Q: Which surface of the target does the binder cover?

A: The target is a glutaredoxin domain-containing protein. The minibinder lies across one of its helices, the loop that follows, and a neighbouring patch nearer the N-terminus. All structures and binding outcomes here are computed predictions, not measurements.

Q: The target sequence is: MIEKKVKIYSTPFCVYCKMTKDFLKKNNISYEEFNVSEDEKAREEMTTKSHQLGVPVIEINGEIFVGFNRPELERALGLKK

The starting binder is: SFEMLKYYYGFLGPFVKKKLGGNPTLEEMLEYLRRYMKKQGVSDKDIKKELSLARPVLEDFLSNQ

In silico complex, binder last:
């Protein structure tokens, strides 16, 4: 089990958000999910941290990733490479 | 591509319409988002970029109303 603080800012019907969550689950990565369509505080936090409006936004130990980029997420999570 | 923009920004139309109420125009929605980003400390350069990316998705949202 990799000990990383992972947050995902998402919406329920976002394809890339679903792909990101599926990727994290497959690799047994624990994460905290924030629904930015309904959680105003989380939406503001995402915009402040990422400097943009879109989802998904993934935070791994404070580092911000915009969109689903599997190679970058694997690197940040220390998944076998 | 426009398809990728819809995946990233598609939630914005419903979100902004809920905040503004009524039948907002495209320009009203864009102005709301501009002020929203400015309040969150986003730079004018990044705001301009984001609005240009969000515009076609908001246009699509309004045309499907």
């Amino acid at each position: 089990m990799i000990e990383k603080k992972v947050k995902i800012y998402s919406t329920p019907f976002c394809v890339y958000c679903k792909m990101t969550k599926d990727f994290l689950k497959k690799n047994n990565i624990s994460y905290e999910e924030f629904n930015v369509s309904e959680d105003e505080k989380a939406r503001e936090e995402m915009t402040t941290k990422s400097h943009q409006l879109g989802v998904p936004v993934i935070e791994i130990n404070g580092e911000i990733f915009v969109g689903f980029n599997r190679p970058e997420l694997e690197r940040a999570l220390g998944l076998k490479k | 591509s426009f398809e990728m923009l819809k995946y990233y920004y598609g939630f914005l139309g419903p979100f902004v319409k809920k905040k503004l109420g009524g039948n907002p125009t495209l320009e009203e929605m864009l102005e709301y988002l501009r002020r929203y980003m400015k309040k969150q400390g986003v730079s004018d350069k990044d705001i301009k970029k984001e609005l240009s990316l969000a515009r076609p998705v908001l246009e699509d949202f309004l045309s499907n109303q």

In the first trial, is Q40->S predicted to strengthen binding?

A: No, predicted binding gets weaker. Q40, in the binder's second helix, rests against target E44 and T47 and hydrogen-bonds to T48. Serine may be too short to reach them, though the variant has no reliable pose to confirm this.

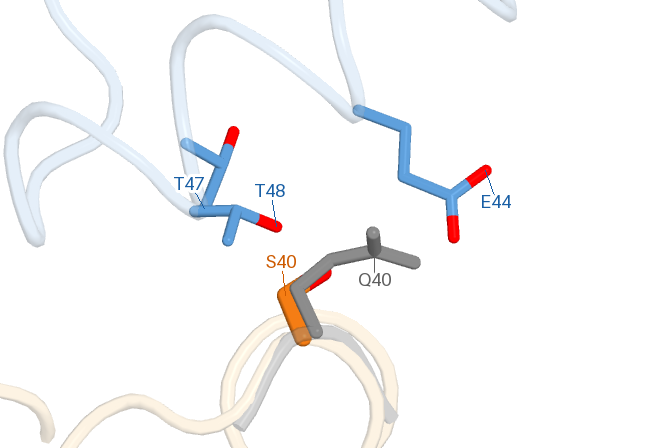
Q40->S near target E44, T47 and T48, with the old side chain gray, the new one orange and target residues blue. In every panel, a dashed line is a polar contact in that particular model; only those that persist from model to model count as bonds in the text.

Q: Would Y36->L tighten or loosen the modelled grip?

A: Loosen it. Binder Y36, also in helix 2, lies against target E44, T47 and L53. The leucine variant cannot be placed with confidence, so it is only an inference that this patch prefers a broad ring.

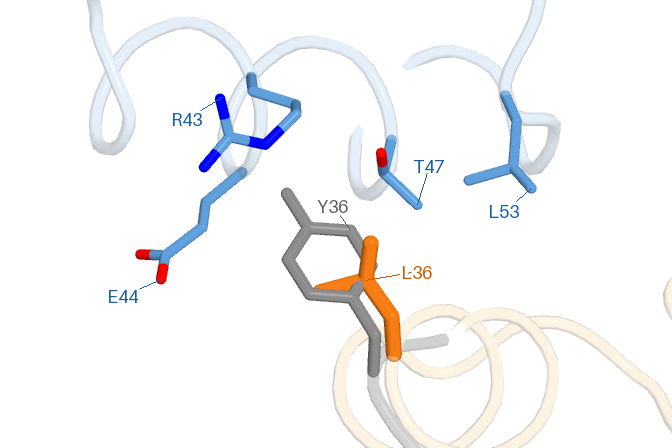
Y36->L beside target R43, E44, T47 and L53.

Q: How does E50->H look for binding?

A: Poor; predicted binding deteriorates. From helix 3, binder E50 touches target Q52 and hydrogen-bonds to the backbone of L53. A carboxylate is a good partner for a backbone NH, and histidine may not reproduce that bond, but how this variant sits is uncertain.

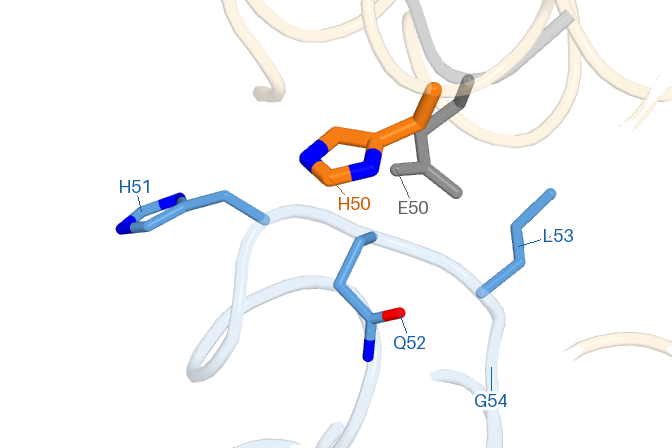
E50->H with target H51, Q52, L53 and G54.

Q: Is K19->L expected to be a gain-of-affinity substitution?

A: No, it reduces predicted affinity. K19, in the binder's first helix, forms a salt bridge with target E40 while lying near the like-charged R43. Leucine removes both the attraction and the repulsion. The attraction perhaps matters more, although no dependable pose supports that reading.

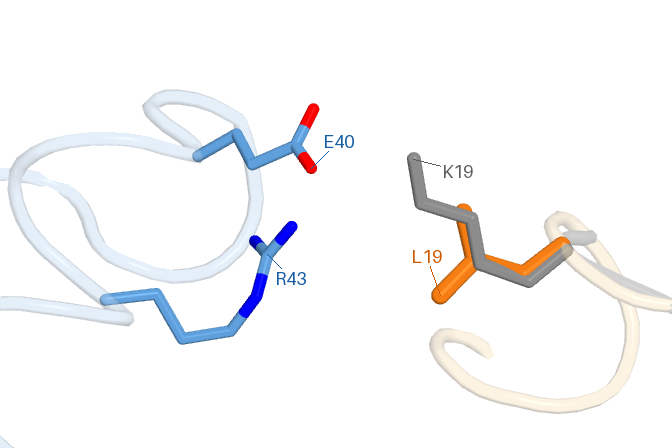
K19->L, overlaid on the earlier design's pose, with target E40 and R43.

Q: Would M37->Y likely compromise the binder's hold?

A: Yes, the predicted hold is far weaker. Binder M37 leans from helix 2 onto target L53. A rigid, bulky ring may not fit where flexible methionine does, but the new contacts are unresolved. The starting design remains the running best.

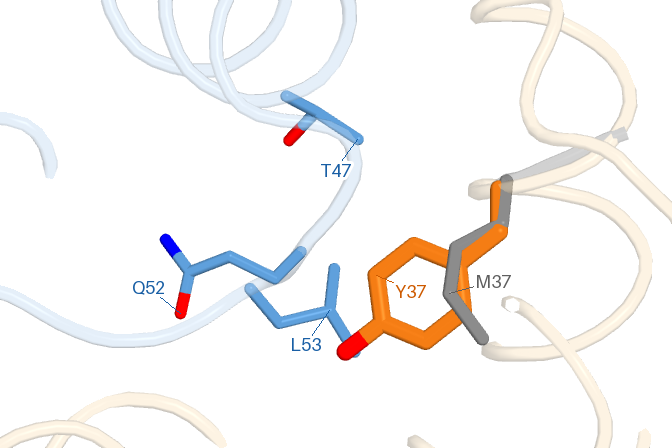
M37->Y, overlaid on the earlier design's pose, with target T47, Q52 and L53.

Q: Compare the F11->Y variant with the running best: which is predicted to bind more tightly?

A: The F11->Y variant. In helix 1, binder F11 nestles against target T11, V36 and V55. Tyrosine keeps those contacts and adds a hydrogen bond to the backbone of target L53. The hydroxyl probably explains the gain, anchoring a ring that already fits. This substitution is carried forward.

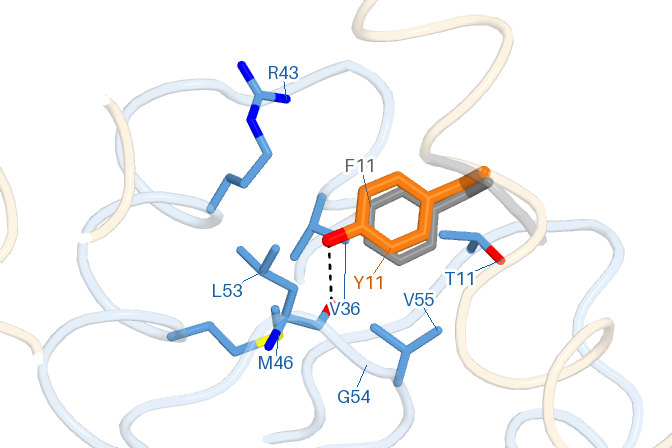
F11->Y among target T11, V36, R43, M46, L53, G54 and V55.

Q: Does Y7->A strengthen the computed binding?

A: Yes, by a large margin. Binder Y7, in helix 1, contacts target V15 and Y16, whereas alanine touches only Y16. Losing a contact does not itself explain the gain; possibly the large ring hinders the seating of the helix. The running best now carries F11->Y and Y7->A.

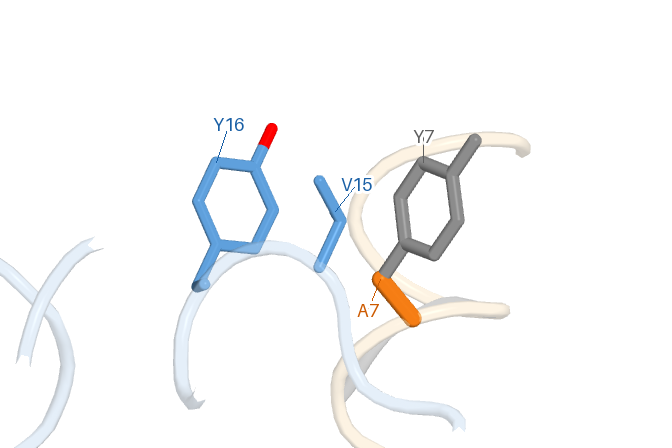
Y7->A next to target V15 and Y16.

Q: Would Y9->W tighten or loosen the predicted grip?

A: Loosen it greatly. Either ring at this helix 1 position lies on target L53 and G54, and binder E50 even gains packing against L53 in the variant. The contacts leave the loss unexplained, though the larger indole may fit the loop less well. Y9 stays.

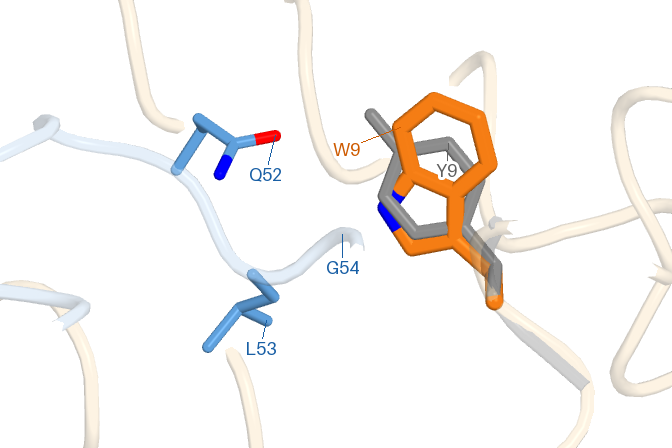
Y9->W with target Q52, L53 and G54.

Q: How does F15->L look for binding?

A: Unremarkable, with predicted binding about unchanged. Like phenylalanine, leucine reaches from helix 1 to target R43, so this contact seems not to need a ring. Elsewhere, binder Y8 gains contact with target G67, and binder Y36 trades its hydrogen bond to target R43 for packing against E44 and a bond to its backbone. F15 is retained.

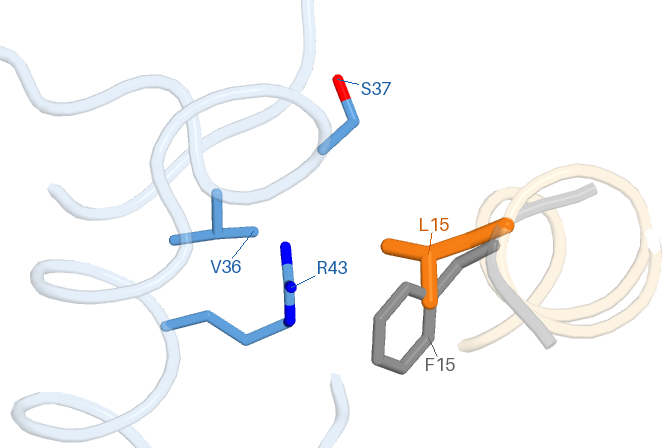
F15->L near target V36, S37 and R43.

Q: Is Y36->E a gain-of-affinity substitution in the predictions?

A: No, it sharply reduces computed affinity. In the running best, binder Y36 hydrogen-bonds to target R43 and lies against R43, T47 and L53. Glutamate makes a salt bridge with R43, but gives up the packing and puts negative charge near target E40 and E44. Those costs probably outweigh the bridge, even with binder K19 no longer close to R43.

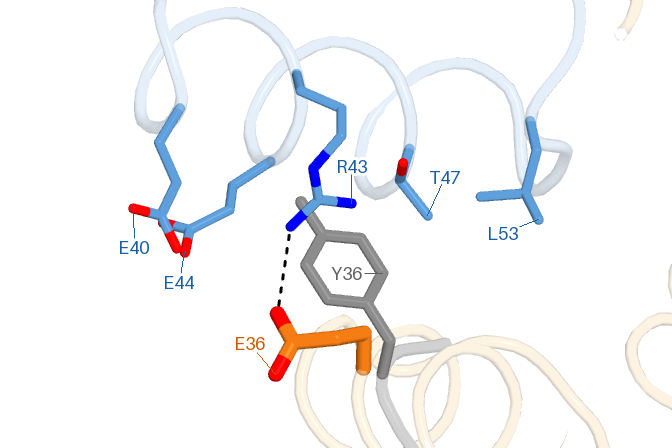
Y36->E among target E40, R43, E44, T47 and L53.

Q: Would M37->V likely compromise the hold?

A: Yes, the modelled hold suffers badly. Valine keeps methionine's contact with target L53 and adds T47, so the contacts alone do not account for it. Since tyrosine also fares much worse, this helix 2 position may need a flexible, unbranched side chain.

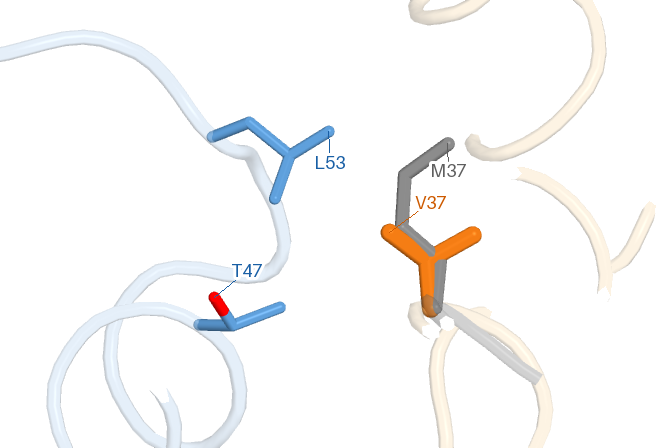
M37->V beside target T47 and L53.

Q: Between the Y36->R variant and the running best, which is expected to bind more tightly?

A: The running best, by far. Arginine forms salt bridges with target E40 and E44, but sits near the positive R43 and loses tyrosine's packing. Binder Q40 also loses its hydrogen bond to target T48, while binder K19 is no longer near R43. With leucine, glutamate and arginine all falling short, this mixed-charge patch appears to favor a neutral ring with a polar tip.

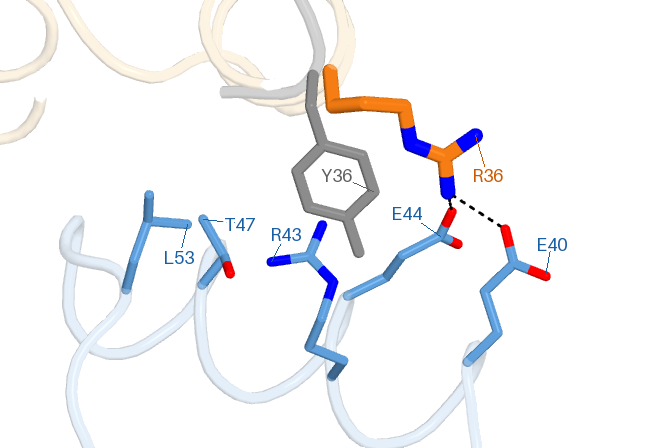
Y36->R among target E40, R43, E44, T47 and L53.

Q: Does Y8->R strengthen predicted binding?

A: Yes, greatly. In the running best, binder Y8 in helix 1 touches target Y16 and shares a backbone-to-backbone hydrogen bond with V55. Arginine preserves both, lies along target G54 and V55, and adds hydrogen bonds to Q52 and the V55 backbone. Its long stem and donor-rich tip probably suit this loop. Binder Y36 also shifts its hydrogen bond from target R43 to the backbone of E44 and packs against that residue. Y8->R joins the running best.

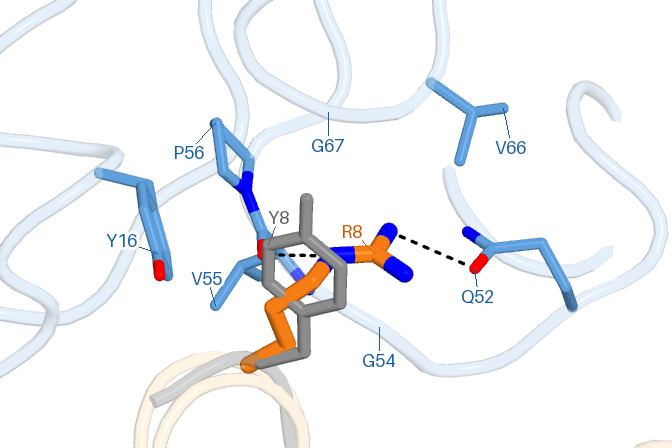
Y8->R with target Y16, Q52, G54, V55, P56, V66 and G67.

Q: Would L33->F tighten or loosen the modelled grip?

A: Loosen it. Both side chains reach target L53 from helix 2, but with phenylalanine, binder R8 loses its packing against target V55 and binder K19 loses its salt bridge to target E40. The extra bulk may nudge helix 1 out of position. L33 stays.

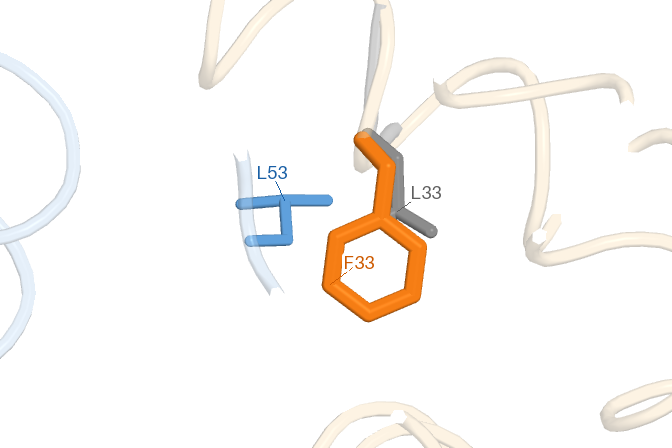
L33->F beside target L53.

Q: How does Q40->F look for binding?

A: Neutral; predicted binding is about the same. Phenylalanine still touches target E44 but gives up glutamine's contact with T47 and hydrogen bond to T48, and binder Y36 loses its contacts with E44. Set beside the loss with serine on the starting design, this suggests that reach matters more than that hydrogen bond. Q40 is kept.

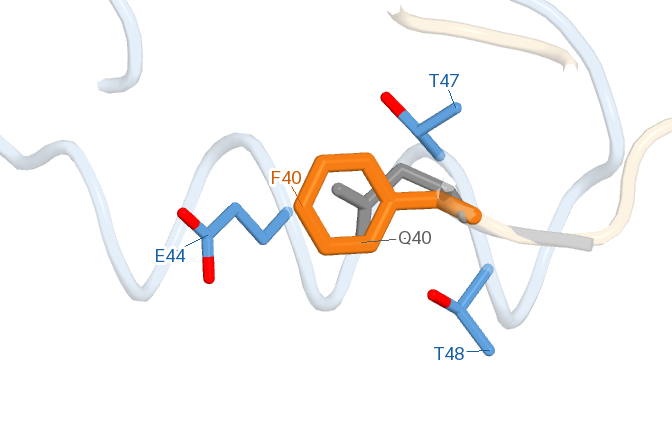
Q40->F near target E44, T47 and T48.

Q: Is F15->V expected to be a gain-of-affinity substitution?

A: No, predicted affinity is essentially unchanged. Valine keeps the contact with target R43 and adds S37. Binder Y36 gains hydrogen bonds to target T47 and the R43 backbone, and binder K19 is no longer near R43, yet no net benefit follows. As with leucine, the position seems tolerant, and F15 remains.

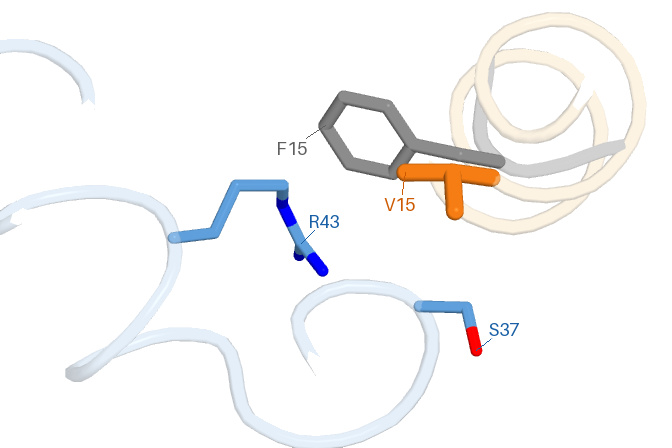
F15->V with target S37 and R43.

Q: Which design comes out best overall?

A: The one combining Y7->A, Y8->R and F11->Y. It has a confidently modelled interface and is predicted to bind far better than the start. Its sequence is: SFEMLKARYGYLGPFVKKKLGGNPTLEEMLEYLRRYMKKQGVSDKDIKKELSLARPVLEDFLSNQ

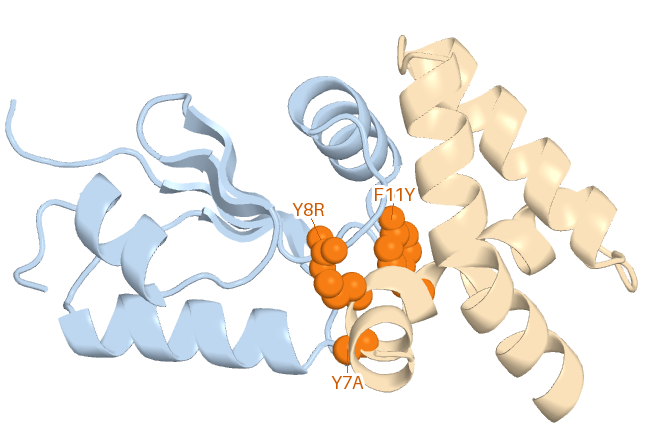
The whole final complex, with the target pale blue, the binder pale orange and the side chains that differ from the start as orange spheres.

Q: What does this target want from a binder?

A: The predictions favor a binder that surrounds target L53 with packing and hydrogen-bonds to the loop from Q52 to V55. Binder Y9, L12, L33, Y36 and M37 supply the packing, while R8, Y11 and E50 supply the bonds, largely to the target's backbone.

Along the target's helix, they favor tyrosine at binder position 36, lysine at 19 opposite target E40, and a side chain longer than serine at 40. Alanine is much preferred to tyrosine at binder position 7, and position 15 accepts phenylalanine, leucine or valine.

They disfavor extra bulk at binder positions 9 and 33, a ring or a branched side chain at 37, histidine at 50, and leucine or either charge at 36, even when that charge brings a salt bridge.